The target is an Hpt domain-containing protein from Alphaproteobacteria.

Target sequence: METKAKLRITIDKDLEDIVPGYLENREKDVILLPQAIRENNFDSLKMIGHRMKGSGAGYGFQQISDIGNSIEQAAAIQDLATIRDCLDQLIDYLGKIEVVYE

Starting nanobody binder, numbered sequentially along the chain: DVQLVESGGGLVNPGGSLRLSCAASGRDFSSDTMGWFRQAPGKEREFVVAILRFGATQDAVSLEGRFTISRDNAKNTVYLQINSLRPEDTAVYYCASRRGLPPDGLPTPEDFDYWGQGTLVTVSS

A model of the two together, with the target as the first chain:
Amino acid sequence: METKAKLRITIDKDLEDIVPGYLENREKDVILLPQAIRENNFDSLKMIGHRMKGSGAGYGFQQISDIGNSIEQAAAIQDLATIRDCLDQLIDYLGKIEVVYE
Amino acid sequence: DVQLVESGGGLVNPGGSLRLSCAASGRDFSSDTMGWFRQAPGKEREFVVAILRFGATQDAVSLEGRFTISRDNAKNTVYLQINSLRPEDTAVYYCASRRGLPPDGLPTPEDFDYWGQGTLVTVSS
Repeated sequence: METKAKLRITIDKDLEDIVPGYLENREKDVILLPQAIRENNFDSLKMIGHRMKGSGAGYGFQQISDIGNSIEQAAAIQDLATIRDCLDQLIDYLGKIEVVYE
Repeated sequence: DVQLVESGGGLVNPGGSLRLSCAASGRDFSSDTMGWFRQAPGKEREFVVAILRFGATQDAVSLEGRFTISRDNAKNTVYLQINSLRPEDTAVYYCASRRGLPPDGLPTPEDFDYWGQGTLVTVSS
């Protein structure tokens, strides 16, 4: 039962008005990734991975940056199996985080 | 007891607009994916639009963006705005929910755990 554990992420309260939109954009990536995988669109996969890699850690979501890096590297060598694993990790992460502002 | 109750269906003219509501109760639904499906006479239930936990939306491409979902977590309510109505939009519209994010791909009825009883939208021809 993978949805029972929650992961608390404590974020600077000054980012409270930004983080919700950031997380919404990561959900758009969850919608886009399956399409790019089905189409073998490695250019799109690399681009999505790159933007996740570059943004997550700055908001306190290191795992998003790590997943993005893995997607980008896997897309460069056309490794769809790794990209599917990364998508599953992203879905799980976004489902289990609970953001707390301090 | 979990319950989803749709409202706002009715008879409308082609080109018109309609707003459906889905009131959820029995628990907090703010972490759920909420969706709208429809079933026309003689057809299978088909995906219309969904809204994910953090607000991203996904719609069926064939509906050309005429269907907009929104949610109000404080009221445990989801809305469907339908614009530029056509006779082929005539159907029973169902609200549905699932915990968490859906699996990858286009949402199907099997991805959802809870369903309302539906509200009928009739577009005159």

All structures and outcomes here come from computational prediction, and real binding may differ.

Problem: What is the predicted binding consequence of leucine in place of Phe54, in the binder's CDR2 loop?

Solution: Enhanced binding is predicted, and this candidate becomes the reference. Leucine keeps the ring's contacts with target Leu23, Glu27 and Leu94 and the backbone hydrogen bond to Glu27, but misses Ile97. Binder Arg53 loses a hydrogen bond to target Gly95, while binder Leu101 gains contact with target Glu27 and Ile91. The benefit may come from that resettling more than from leucine itself.

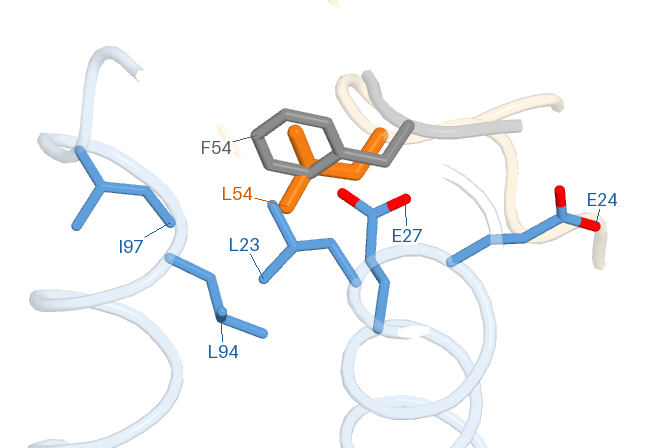
Leucine in place of Phe54 near target Leu23, Glu27, Leu94 and Ile97, with the old side chain gray, the new orange and the target's residues blue. Dashes in these pictures mark polar contacts in a single prediction; the discussion ignores those that don't recur across predictions.

Problem: How does aspartate in place of Gly55 compare with the reference?

Solution: It is predicted to fall far short, with no reliable placement on the target. The backbone of Gly55 hydrogen-bonds to target Glu27. Aspartate brings a negative charge toward Glu27 and nearby Glu24, so repulsion is a likely cause.

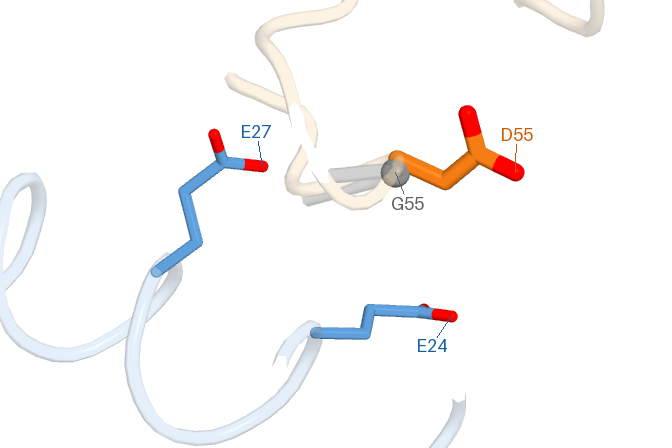
Aspartate in place of Gly55, overlaid on the reference pose near target Glu24 and Glu27.

Problem: Are asparagine in place of Thr33, phenylalanine in place of Leu54 and tyrosine in place of Gln58 together an upgrade or a downgrade?

Solution: A large predicted downgrade. Position 33, in CDR1, makes no consistent contact either way. Phe54 regains target Ile97, Tyr58 touches target Ile31 as glutamine did, and binder Leu101 leaves target Glu27. These modest shifts do not explain the drop, and no single substitution can be blamed.

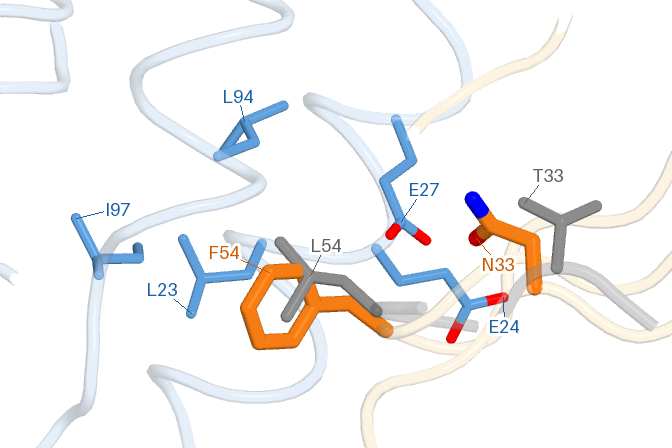
Phenylalanine in place of Leu54 and asparagine in place of Thr33, with target Leu23, Glu27, Leu94 and Ile97.

Problem: What does proline in place of Thr57 do to binding?

Solution: Predicted binding is greatly reduced, and the complex becomes uncertain. Thr57 only grazes target Ile31, but it follows the CDR2 stretch whose backbone holds target Glu27. Proline restricts the backbone and lacks an amide hydrogen, so it may distort that stretch.

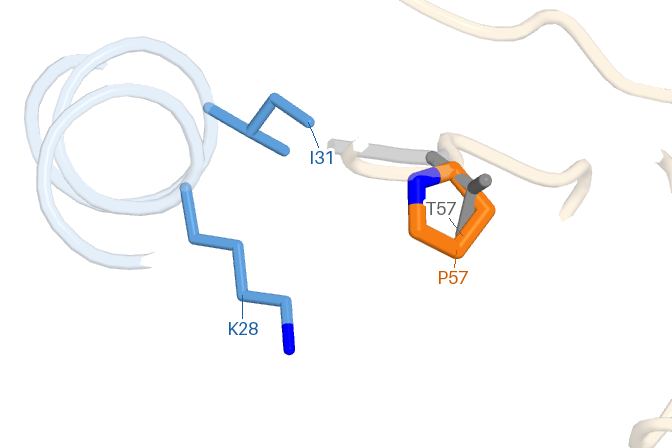
Proline in place of Thr57, overlaid on the reference pose near target Lys28 and Ile31.

Problem: How does a candidate with arginine in place of Leu52, glycine in place of Leu54 and histidine in place of Ala56 compare with the reference?

Solution: It is expected to bind far less well, and no dependable pose emerges. In the reference, Leu52 rests against target Glu27 and Ile31, Leu54 against Leu23, Glu27 and Leu94, and Ala56 against Glu27 and Lys28. Adding charge, removing a hydrophobic side chain and crowding a small position could each contribute.

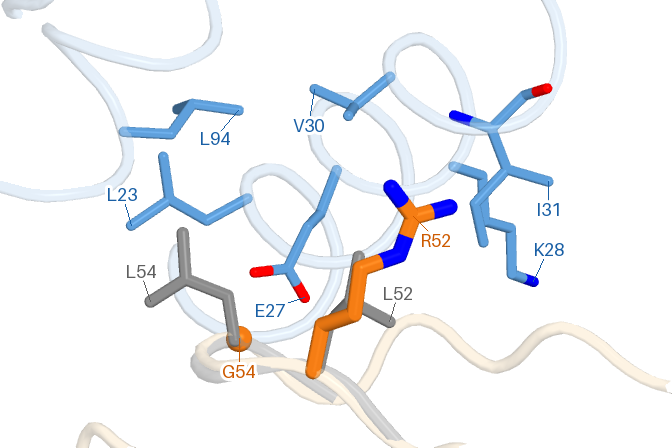
Glycine in place of Leu54 and arginine in place of Leu52, overlaid on the reference pose near target Leu23, Glu27, Ile31 and Leu94.

Problem: Is it an upgrade or a downgrade to have isoleucine in place of Leu52, tyrosine in place of Leu54 and proline in place of Leu101?

Solution: A steep downgrade is predicted, without a trustworthy complex. All three leucines touch target Glu27, with Leu101 reaching from CDR3 to target Ile91 as well. Both loops change at once, so the cause cannot be assigned from this candidate.

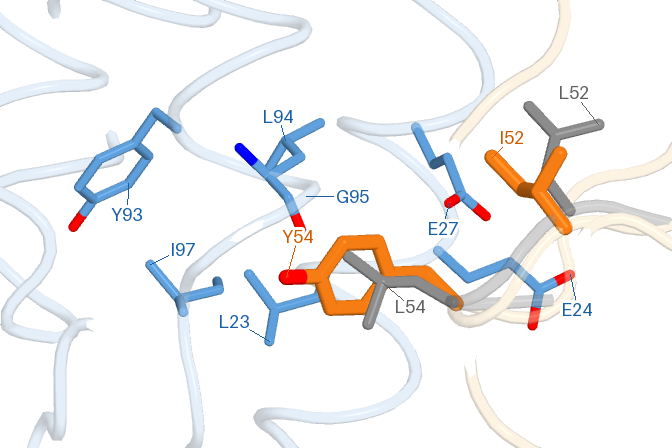
Tyrosine in place of Leu54 and isoleucine in place of Leu52, overlaid on the reference pose near target Leu23, Glu27 and Leu94.

Problem: What follows from isoleucine in place of Leu52 alone?

Solution: Predicted binding drops sharply, again with no reliable pose. Isoleucine is as hydrophobic as leucine but branches closer to the backbone. The fit against target Glu27 and Ile31 therefore seems to depend on shape, and this substitution could by itself account for the previous result.

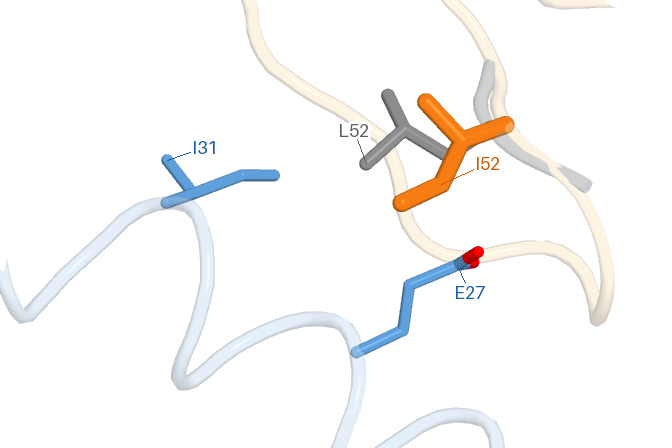
Isoleucine in place of Leu52, overlaid on the reference pose near target Glu27 and Ile31.

Problem: How does tyrosine in place of Leu101 compare in affinity?

Solution: It is predicted to outperform the reference, and replaces it. Tyrosine keeps leucine's contacts with target Glu27 and Ile91, extends to Leu94 and hydrogen-bonds to Glu27. A ring tipped with a hydroxyl plausibly suits this spot, where hydrophobic helix surface adjoins a carboxylate.

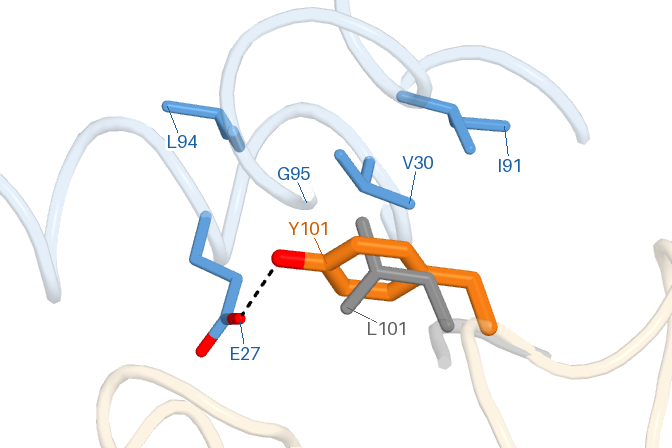
Tyrosine in place of Leu101, with target Glu27, Val30, Ile91 and Leu94.

Problem: Do phenylalanine in place of Leu52, leucine in place of Tyr101 and aspartate in place of Gly105 make an upgrade or a downgrade?

Solution: A large downgrade in predicted binding, with the binder's position left uncertain. The candidate gives up tyrosine's hydrogen bond to target Glu27 and enlarges the shape-sensitive position 52. Gly105 only brushes target Arg38. The separate effects cannot be told apart.

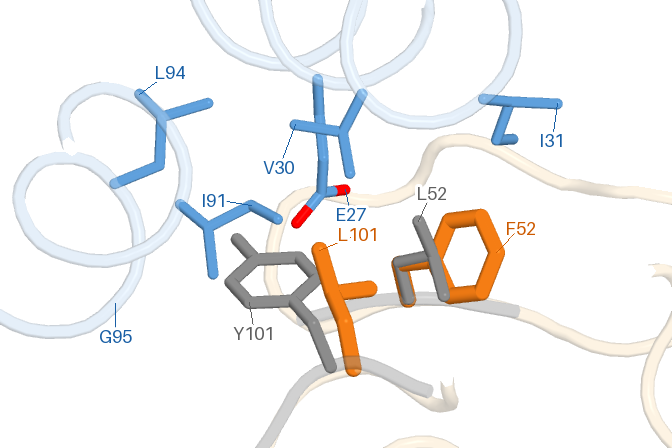
Leucine in place of Tyr101 and phenylalanine in place of Leu52, overlaid on the reference pose near target Glu27, Ile31, Ile91 and Leu94.

Problem: What is the consequence of leucine in place of Asp104, in CDR3?

Solution: Predicted binding is essentially unaltered, and the reference stays. Aspartate touches target Pro34, and leucine touches both Pro34 and Leu87. The extra hydrophobic contact brings no clear reward, which suggests a tolerant position.

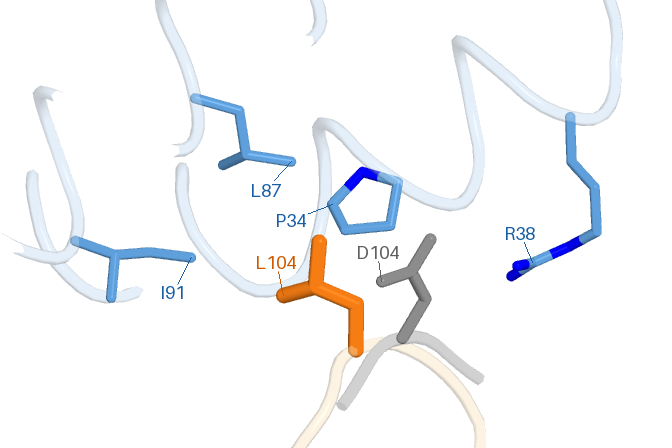
Leucine in place of Asp104, with target Pro34, Arg38 and Leu87.

Problem: How does glutamate in place of Arg53 measure up?

Solution: It falls far short of the reference in predicted affinity. Arginine hydrogen-bonds to the backbone of target Leu94 and Ile97 and touches Gly95, where a helix gives way to a strand. Glutamate keeps only the backbone bond to target Glu27, and binder Tyr101 trades target Leu94 for Val30. A carboxylate cannot donate hydrogen bonds to carbonyls and may be repelled by target Glu98. That apparently outweighs removing a positive charge from beside target Lys6.

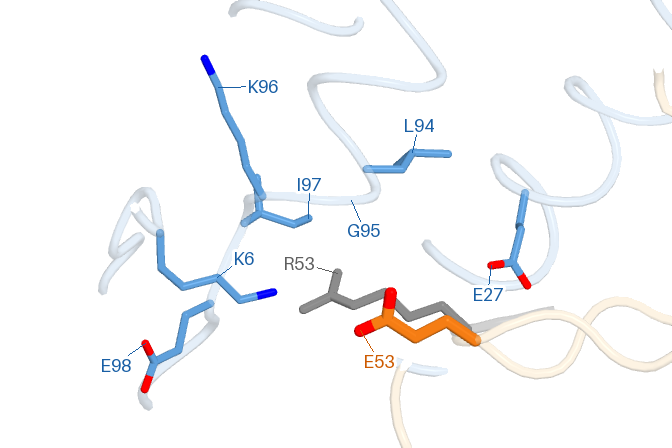
Glutamate in place of Arg53, with target Lys6, Leu94, Gly95, Ile97 and Glu98.

Problem: Are histidine in place of Asp32, phenylalanine in place of Leu54 and phenylalanine in place of Gly55 an upgrade or a downgrade?

Solution: A predicted upgrade, and all three carry forward in the new reference. Phe54 recovers target Ile97, Phe55 keeps the backbone bond to target Glu27, and position 32 has no consistent contact before or after. CDR1 now engages target Lys6, through a salt bridge from binder Asp28 and a hydrogen bond from binder Ser31. Binder Arg53 regains its bond to target Gly95, while binder Ala56 and Asp104 lose target Lys28 and Pro34, respectively. The new CDR1 contacts may explain the gain, but no one substitution can be credited.

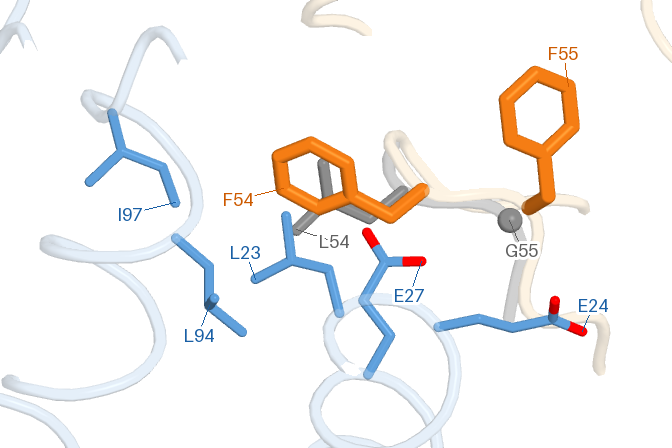
Phenylalanine in place of both Leu54 and Gly55, with target Leu23, Glu24, Glu27, Leu94 and Ile97.

Problem: What does arginine in place of Gly105 mean for binding?

Solution: Reduced binding is predicted. Glycine skims target Pro34, whereas arginine skims the like-charged Arg38. Binder Ala56 and Asp104 recover their lost contacts, but CDR1 releases target Lys6 and binder Tyr101 loses a contact with target Val30. The long side chain may tilt the binder away from Lys6.

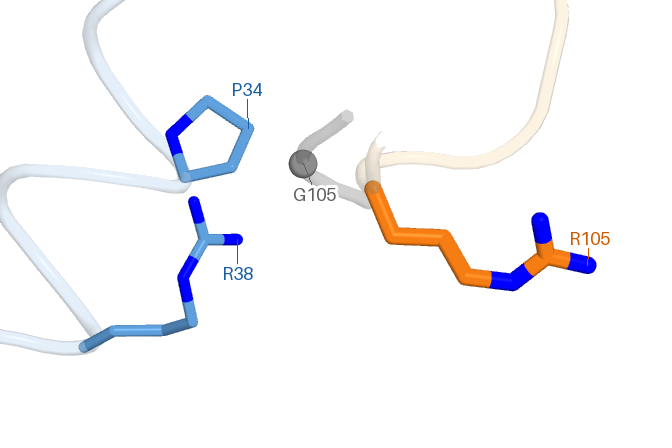
Arginine in place of Gly105, with target Pro34 and Arg38.

Problem: Where does a candidate with lysine in place of Ser31, tyrosine in place of Phe55 and serine in place of Gly105 stand?

Solution: Far below the reference in predicted affinity, with no convincing pose. Ser31 hydrogen-bonds to target Lys6, and lysine would set like charges together there. That is a plausible cause, though the changes at 55, beside target Glu27, and at 105, near Pro34, may contribute.

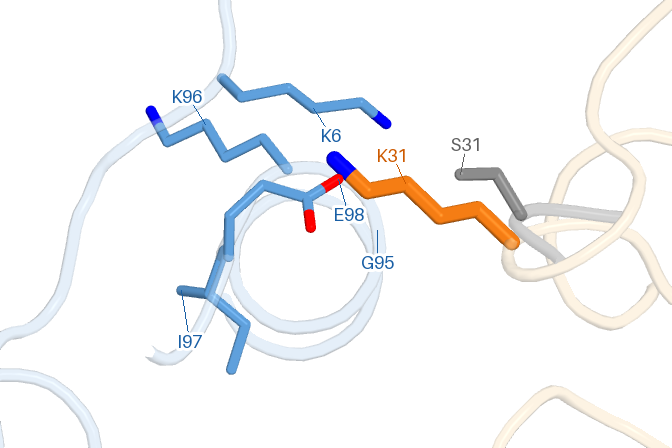
Lysine in place of Ser31, overlaid on the reference pose near target Lys6, Lys96 and Glu98.

Problem: Is tyrosine in place of Phe55, on its own, an upgrade or a downgrade?

Solution: Neither; the prediction is a sideways move, and Phe55 stays. Both residues bond to target Glu27 through the backbone, and the hydroxyl adds no contact. The previous drop therefore probably involves Lys31 or Ser105.

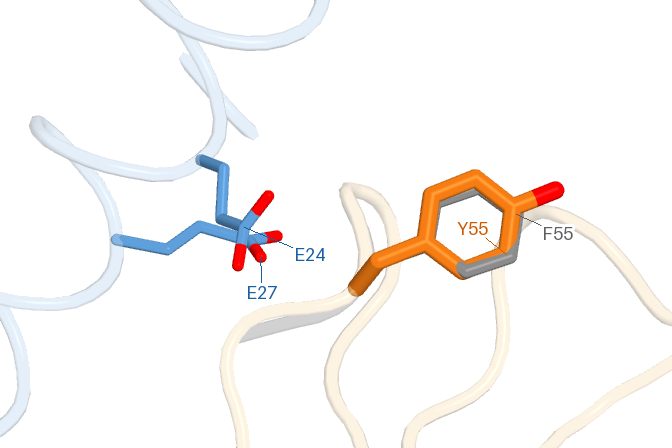
Tyrosine in place of Phe55, with target Glu24 and Glu27.

Problem: What is the effect of isoleucine in place of Phe54, methionine in place of Phe55 and tryptophan in place of Tyr101?

Solution: Much weaker binding is predicted, and the complex is unresolved. Phe54 and Tyr101 both rest against target Glu27 and Leu94, and the backbone of Phe55 bonds to Glu27. Early branching at 54 or a larger ring without a hydroxyl at 101 could spoil that fit, but none of the three is isolated.

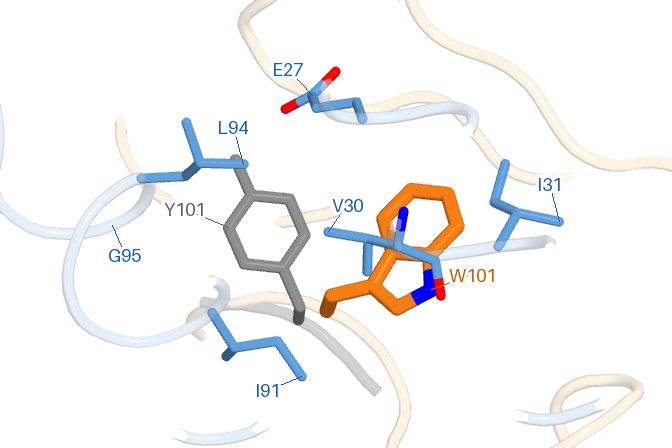
Tryptophan in place of Tyr101, overlaid on the reference pose near target Glu27, Val30, Ile91 and Leu94.

Problem: How does methionine in place of Tyr101 compare with the reference?

Solution: It is predicted to fall short. Methionine still touches target Val30 and Ile91, but loses Leu94 and all contact with Glu27, including the hydrogen bond. As with leucine here, hydrophobicity alone seems to do only part of tyrosine's job.

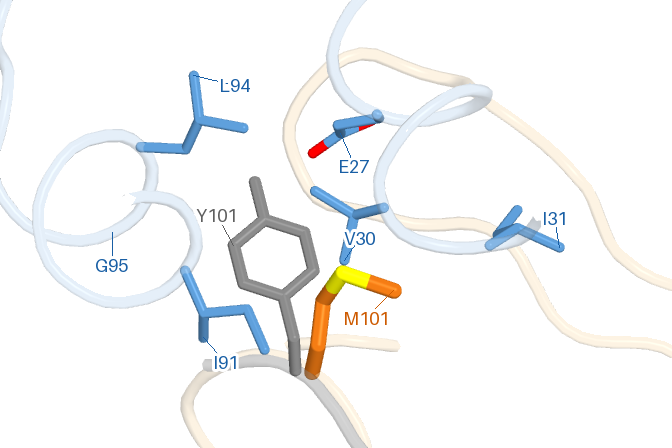
Methionine in place of Tyr101, with target Glu27, Val30, Ile91 and Leu94.

The best design overall is thus the reference carrying His32, Phe55 and Tyr101, with position 54 back at its original phenylalanine. It is predicted to bind far better than the starting design, through a confidently modelled interface.

Final sequence: DVQLVESGGGLVNPGGSLRLSCAASGRDFSSHTMGWFRQAPGKEREFVVAILRFFATQDAVSLEGRFTISRDNAKNTVYLQINSLRPEDTAVYYCASRRGYPPDGLPTPEDFDYWGQGTLVTVSS

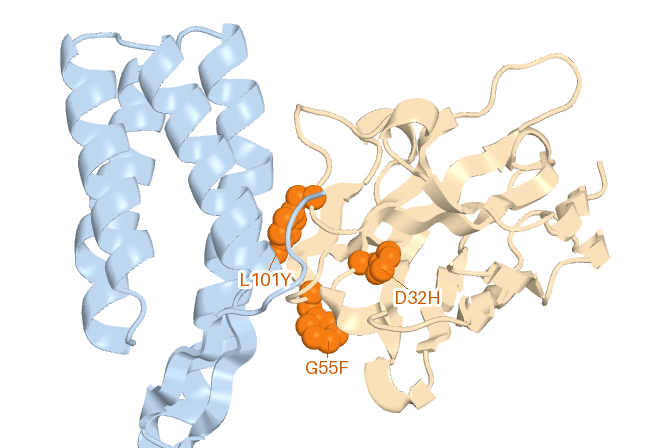
The final complex, with the target pale blue, the binder pale orange and the side chains that differ from the start as orange spheres.

The predictions favor a binder organized around target Glu27, which is held by the backbone of binder residues 53 to 56 and by Tyr101. Binder position 52 prefers leucine against target Ile31. Position 53 prefers arginine, which bonds to the backbone of target Leu94, Gly95 and Ile97 and pairs with Glu98. Position 54 takes phenylalanine or leucine, depending on its neighbors, against target Leu23 and Leu94. Position 101 does best with tyrosine, which also covers target Val30, Ile91 and Leu94. Binder Asp28 and Ser31 supply acidic and polar partners for target Lys6.

There is latitude at binder position 55, for glycine, phenylalanine or tyrosine, and at 104, for leucine or aspartate, the latter pairing with target Arg84 in the final design. The predictions disfavor negative charge at 53 or 55, isoleucine at 52, proline at 57, arginine at 105 and, less certainly, lysine at 31.